The target is a bacterial VRR-NUC domain protein.

Target sequence: MNMPRESAIERADRKNHKAAGRLLLKFVSPGRNGMPDDILLNPIPPEHQELVARYFRFVEYKKPKATPRADQLRRHAELRALGFTVDVIDSQSA

Starting binder sequence: NLKDSQAKSRIVDAKPLIKLLKKSGKPGAQKLIDEAEALIQEAKDIRQEYKEKGPSPEIDRKLRDVNQRMWDHLFKGTDLLEAN

Predicted starting complex, target first:
């Protein structure tokens, strides 16, 4: 079986982070070279969640008639469980 | 309080799940919808109790329990939606 070329260190870290209640996510930005490989998300204490949301948010764009897929709901739930904000935008907003 | 914040998040997550289950028409979806609605109401009631009475070991236990059940229910519901 041909494994991906990402390091065994990264794979082990992803497992260890998950066991500790964190998420290590691959960061893919096709239009921007040189970005770091991963984003590490830690649980945010409730007293900091509003502050973080002013500076860092996840955003999902969908067409007005589109319903989120079940896999998207799971991902949104996982992010919100850590205390992150996930905006779902289906129309132009102010 | 972390567990109260989590309960708020569980309610937020359950609402679009109900929408997808209603749209799906799958066997078993109505049971999951009913369970989700009951869990949402239970979480709201416990959150209101917390708002009125403040923190306590009993409220903490209720929040922990409902949060876990809503989490498990979300994955059960999304499993149904993705089944062939």
């Amino acid at each position: 079986m041909n494994m991906p070329r990402e390091s065994a260190i990264e794979r082990a870290d992803r497992k260890n982070h998950k066991a500790a209640g964190r998420l290590l996510l691959k960061f893919v930005s096709p239009g921007r070279n040189g970005m770091p490989d991963d984003i590490l998300l830690n649980p945010i204490p409730p007293e900091h969640q509003e502050l973080v949301a002013r500076y860092f948010r996840f955003v999902e764009y969908k067409k007005p008639k589109a319903t989120p897929r079940a896999d998207q709901l799971r991902r949104h739930a996982e992010l919100r469980a850590l205390g992150f904000t996930v905006d779902v935008i289906d129309s132009q907003s102010a | 309080n972390l567990k109260d914040s989590q309960a708020k998040s569980r309610i937020v997550d359950a609402k679009p799940l109900i929408k997808l289950l209603k749209k799906s028409g799958k066997p078993g979806a109505q049971k999951l919808i009913d369970e989700a609605e009951a869990l949402i109401q239970e979480a709201k009631d416990i959150r209101q109790e917390y708002k009125e009475k403040g923190p306590s070991p009993e409220i903490d236990r209720k929040l922990r329990d409902v949060n876990q059940r809503m989490w498990d229910h979300l994955f059960k519901g999304t499993d149904l939606l993705e089944a062939n």

Every structure and binding effect described here is computed rather than measured.

Carrying S5Y, D13Q, W71N and T78W, the binder is predicted to bind less well than the starting sequence. Originally, binder S5 hydrogen-bonds to target Q49, D13 forms a salt bridge with target R80, W71 covers target A77, E78 and A81, and T78 hydrogen-bonds to target R74. The variant alters all these side chains and cannot be placed reliably, so no single substitution takes the blame. The start remains the parent sequence, the best design so far, from which the next variant is made.

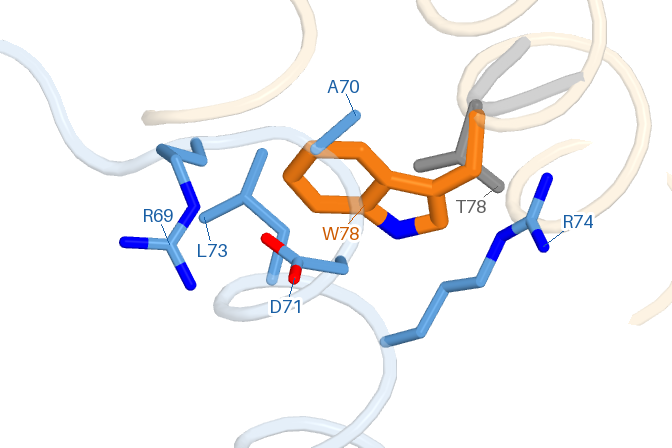
T78W is overlaid on the parent's pose near target A70, L73 and R74, with the old side chain gray, the new one orange and target residues blue. The close-ups each come from a single predicted structure, whose polar contacts are dashed; some don't hold up in repeat predictions, and the text doesn't count them.

If the binder undergoes D13P, its complex with the target is expected to form less readily. Binder D13, in helix 1, touches target A77 and pairs with target R80. Proline has no charge and cannot donate a helical backbone hydrogen bond, and either property could explain why the variant has no well-defined placement.

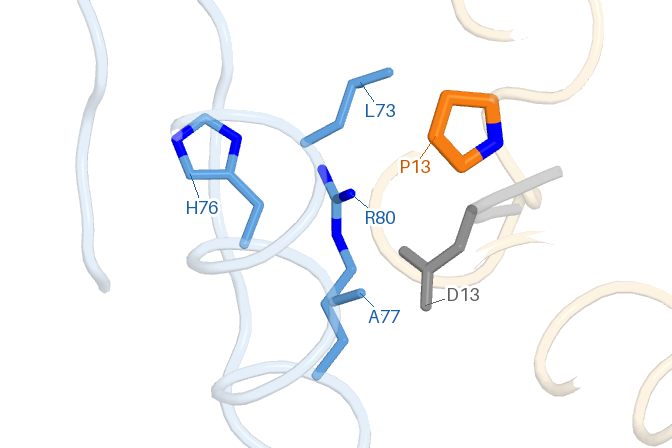
D13P is shown with target L73, H76, A77 and R80.

The prediction for T78V is that it weakens binding. Binder T78, in helix 3, rests against target A70 and R74 and hydrogen-bonds to the latter. Valine is about the same size but has a methyl in place of the hydroxyl. Its contacts are uncertain, yet so small a change suggests that the hydroxyl matters.

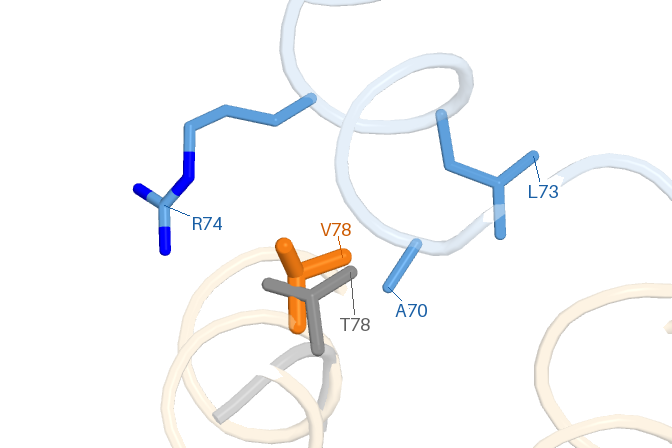
T78V is shown with target A70, L73 and R74.

Consider S5M, V12I, L20D and L74I, which together tend to worsen predicted binding. No dependable complex emerges. One plausible cause is that binder L20 lies against target T67, P68, R69 and L73, where aspartate would bring a charge to a partly nonpolar patch. Methionine also cannot keep the hydrogen bond from binder S5 to target Q49, and the effects are not separable.

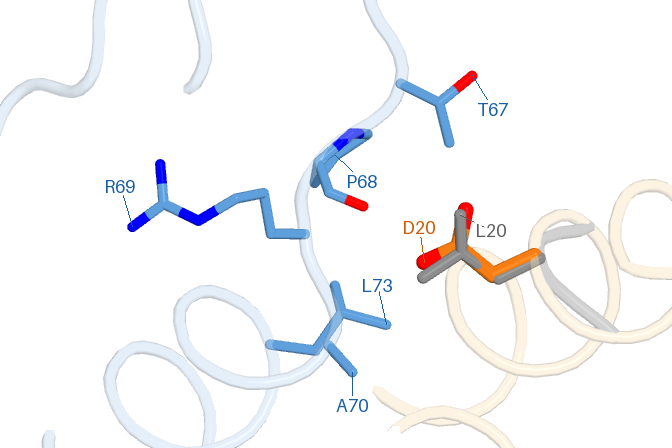
L20D is overlaid on the parent's pose near target T67, P68, R69 and L73.

Once D13I, T78V, L81K and E82D are introduced, binding is expected to decrease relative to the parent sequence. The variant's position is unresolved, but it lacks both the carboxylate that meets target R80 and the hydroxyl that meets target R74. It also puts a charge where binder L81 touches target A70 and shortens binder E82, another partner of target R74.

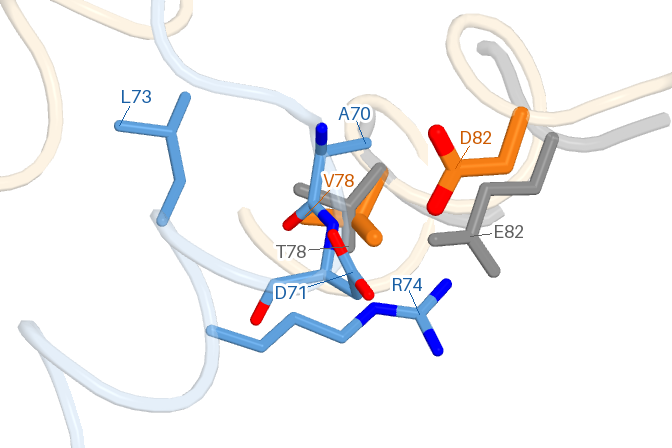
T78V and E82D are overlaid on the parent's pose near target A70, D71 and R74.

Carrying D13V, D79G and E82D, the binder is impaired in predicted binding and finds no clear position on the target. Each original residue forms a salt bridge: binder D13 with target R80, and binder D79 and E82 with target R74. Poorer charge pairing is a likely cause, and glycine may also loosen helix 3.

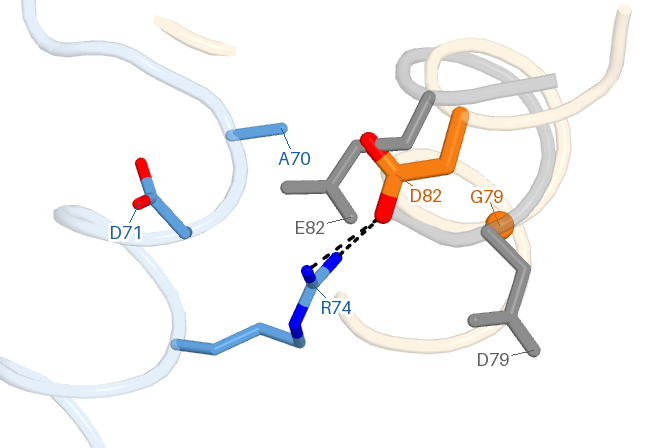
E82D and D79G are shown with target A70, D71 and R74.

If the binder undergoes S5R, S9T, R10M and T78V, the complex is predicted to form less readily, and its geometry is uncertain. Binder S9 and R10 only graze the target in the parent sequence, while S5 hydrogen-bonds to target Q49. T78V is unfavorable alone, and these helix 1 substitutions do not rescue it.

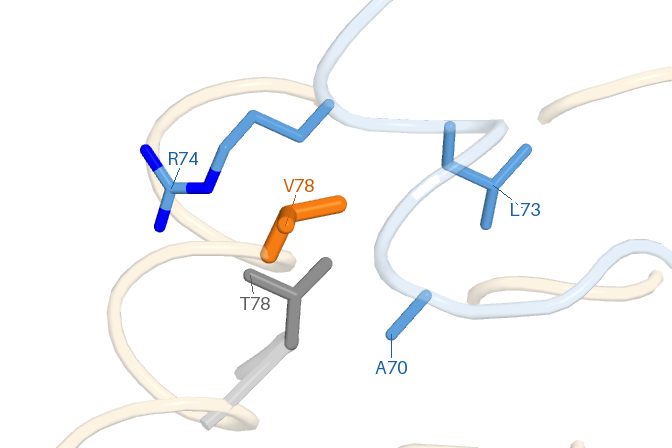
T78V is shown beside target A70, L73 and R74.

The prediction for V12I is that it strengthens binding. Valine and isoleucine at this helix 1 position both lie against target R80. The added methylene may fit the aliphatic stretch of the arginine more snugly, although no new partner appears. The earlier variant containing V12I evidently suffers from its other substitutions. The V12I variant becomes the parent sequence.

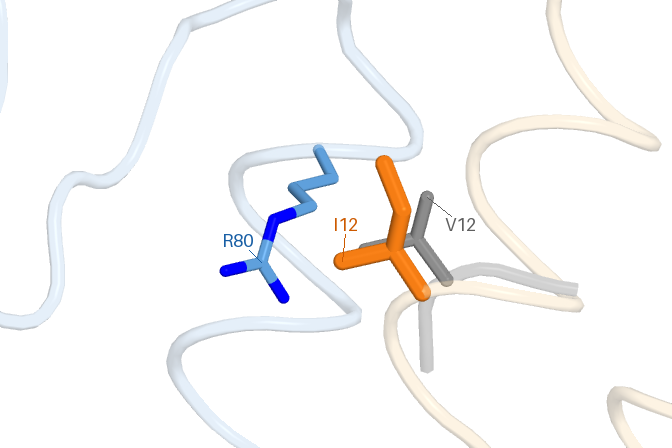
V12I is shown with target R80.

Consider N1I, T78D and D79K, which together worsen predicted binding greatly and leave no reliable placement. Binder N1 only brushes target P46, but binder T78 and D79 hold target R74 through hydrogen bonding and a salt bridge. Lysine reverses the charge at position 79 and probably repels that arginine, and the new aspartate at 78 does not appear to compensate.

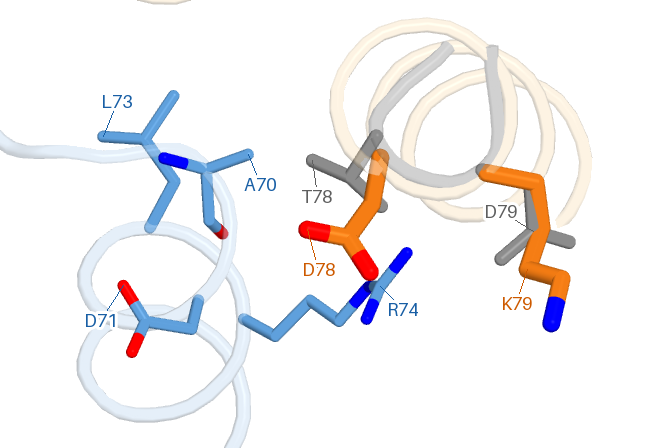
T78D and D79K are overlaid on the parent's pose near target A70, D71, L73 and R74.

Once L2A, S9Y, L17I and D79P are introduced, binding is expected to fall sharply. In the parent sequence, binder L2 touches target P46, L17 touches target L73, and S9 skims target R80. The new contacts cannot be assigned, but proline removes the salt bridge from binder D79 to target R74 and may distort helix 3, while the bulky tyrosine may crowd the interface.

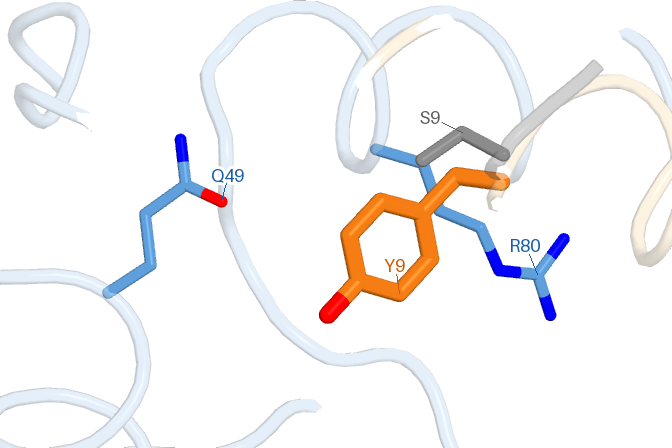
S9Y is overlaid on the parent's pose near target Q49 and R80.

Carrying L2F, S9Q and L81F, the binder is predicted to be severely impaired in binding. The substitutions enlarge the side chains facing target P46, R80 and A70, respectively. Crowding is conceivable, but without a trustworthy model of this complex, the contacts do not explain the loss.

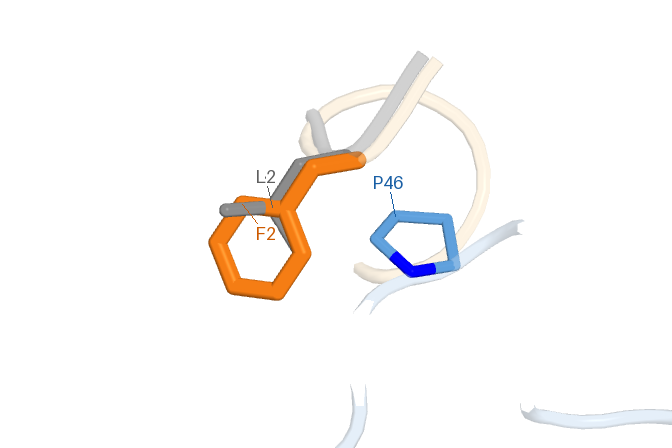
L2F is overlaid on the parent's pose near target P46.

If the binder undergoes N1M, P16W and L81F, the complex is expected to form much more readily. Binder P16 touches only target L73, whereas tryptophan also reaches target P68 and V88. Covering this nonpolar patch and removing a proline from helix 1 could both help, although no variant isolates P16W. Binder M1 still only brushes target P46, and F81 retains the contact with target A70. Elsewhere, binder L20 gains contact with target A70, while binder E82 loses its hydrogen bond to the backbone of target D71. All three substitutions join V12I in the parent sequence.

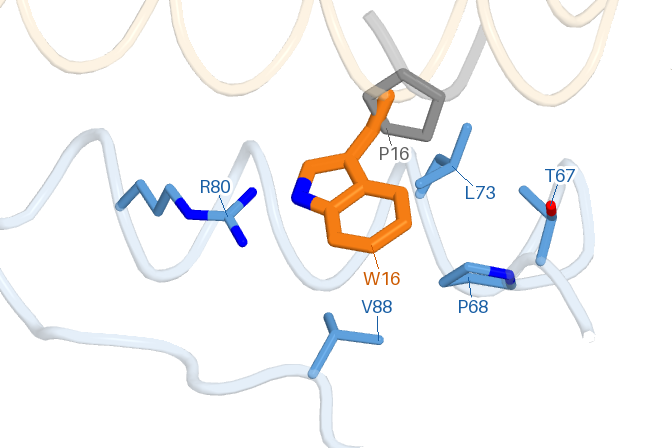
P16W is shown with target P68, L73 and V88.

The prediction for M1E, L2N, R10E and D13S is that they weaken binding greatly. Binder S13 offers target R80 a hydrogen bond in place of a salt bridge, and binder E1 lies near the like charge of target E50. The binder shifts, and its I12 leaves target R80 for V88. Binder E10 now pairs with target R80, and N2 hydrogen-bonds to target R57 and T85, so new polar contacts alone do not guarantee a better design.

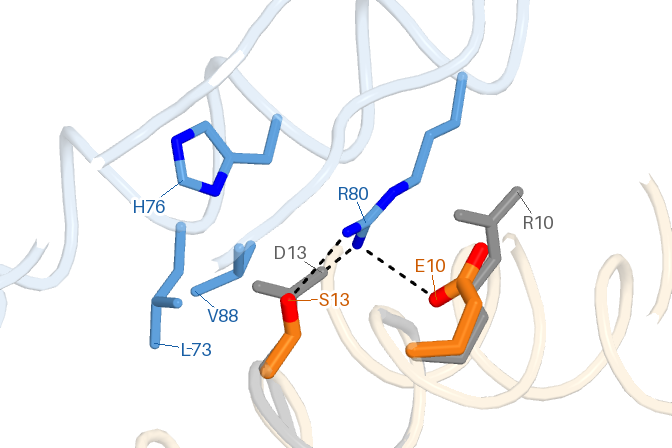
D13S and R10E are shown near target H76, R80 and V88, with the parent overlaid on the variant's pose.

Consider M1N, S5M, Q6K and W16S, which together worsen predicted binding by a wide margin. Binder S16 keeps contact with target L73 but no longer reaches target P68 or V88, and binder E82 loses its salt bridge to target R74. Binder M5 stays against target P46, while N1 and K6 make no lasting contact. In this combination, little seems to replace the lost interactions.

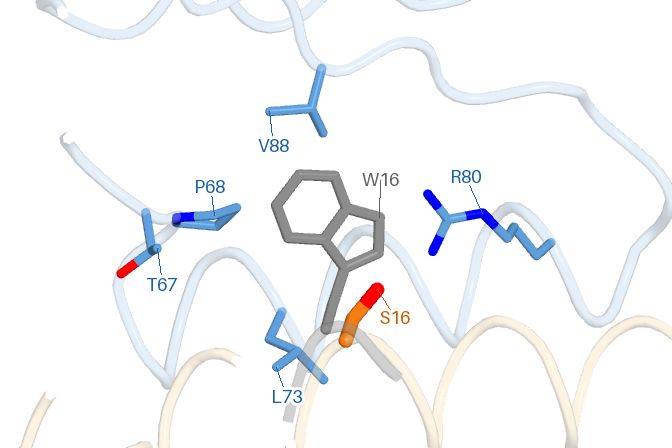
W16S is shown with target P68, L73 and V88.

Once D13Y is introduced, binding is expected to decrease relative to the parent sequence. Tyrosine lies against target L73, H76 and R80 and hydrogen-bonds to the last two, but it cannot form aspartate's salt bridge. Binder L2 and S5 also lose touch with target P46. Together with D13P, this suggests that charge at position 13 is worth more than added surface.

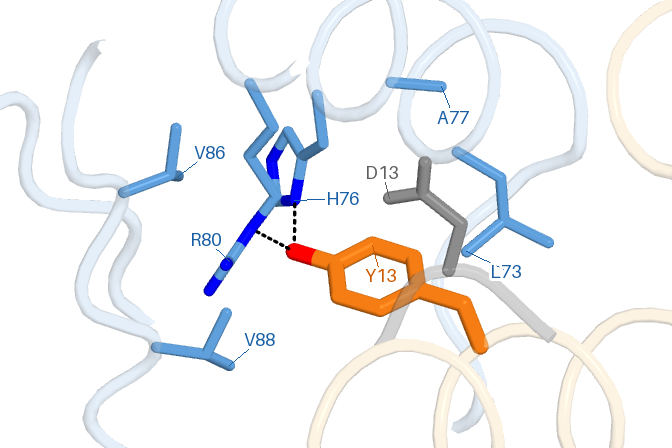
D13Y is shown with target L73, H76, A77 and R80.

Carrying M1N, W16S, L17I and W71N, the binder is improved in predicted binding. It settles into a shifted position, where binder S16 hydrogen-bonds to target K62 and touches target P68 and L73. Binder I17 rests on target L73, which leucine only grazes in the parent sequence. Binder N71 gives up tryptophan's contacts with target E78 and A81, but hydrogen-bonds to the backbone of target A77 and touches target R80. Binder N1 has no stable partner, and L2 moves from target P46 to E50 and A53.

M1N and W16S also occur in a much poorer variant, so their value appears to depend on the accompanying substitutions, perhaps through the shift. All four pass into the parent sequence.

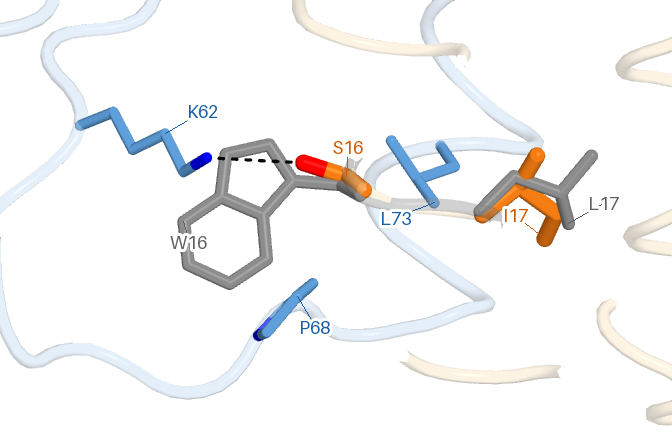
W16S and L17I are shown near target K62, P68 and L73, with the parent overlaid on the variant's pose.

If the binder undergoes S9G, L20E, F75M and T78I, the complex is predicted to form far less readily. Binder G9 loses serine's hydrogen bond to the backbone of target V88. The charged binder E20 merely skims target T67, whereas leucine covers target P68, R69 and A70. Binder M75 keeps target A77 and E78 but loses R74 and A81, and binder I78 lacks the hydroxyl that bonds to target R74. Losses on both helices probably add up, and the parent sequence is retained.

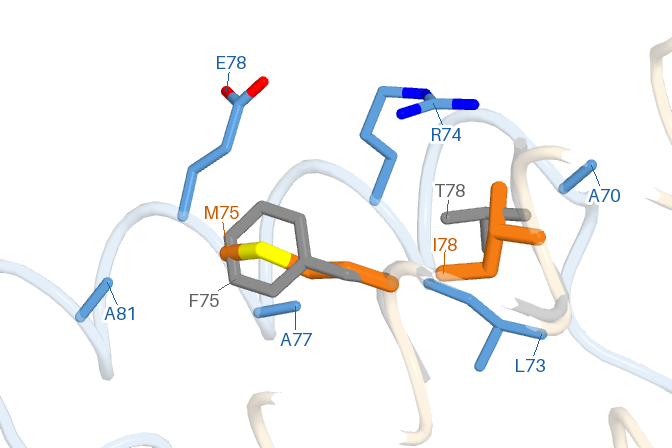
F75M and T78I are shown with target L73, R74, A77, E78 and A81.

The best design overall carries V12I, P16S, L17I, W71N and L81F relative to the start, and is predicted to bind far better, with a confidently modelled interface.

Final binder sequence: NLKDSQAKSRIIDAKSIIKLLKKSGKPGAQKLIDEAEALIQEAKDIRQEYKEKGPSPEIDRKLRDVNQRMNDHLFKGTDLFEAN

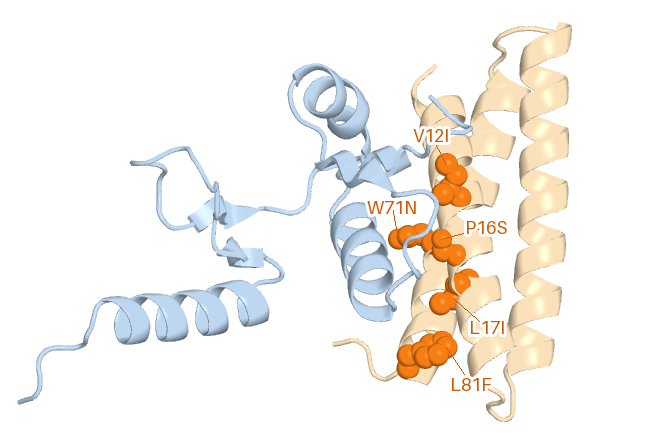
The final complex is shown with the target pale blue, the binder pale orange and the side chains that differ from the start as orange spheres.

The predictions favor a binder whose helices 1 and 3 meet the target helix bearing L73, R74 and R80. The clearest preferences, supported by single substitutions, are aspartate at binder position 13 to pair with target R80, threonine at 78 to hydrogen-bond to target R74, and isoleucine over valine at 12, which finally rests on target V88.

Combined substitutions suggest, less firmly, an acid at binder position 79 for target R74, and nonpolar side chains at 17, 20, 75 and 81 to cover target P68, A70, L73 and A77. Binder position 16 accepts tryptophan in one arrangement and serine in another, where binder S9, S16 and N71 all supply hydrogen bonds. The predictions disfavor removing the acids that face the target arginines, placing a charge at binder position 20, and introducing proline or glycine into the contacting helices.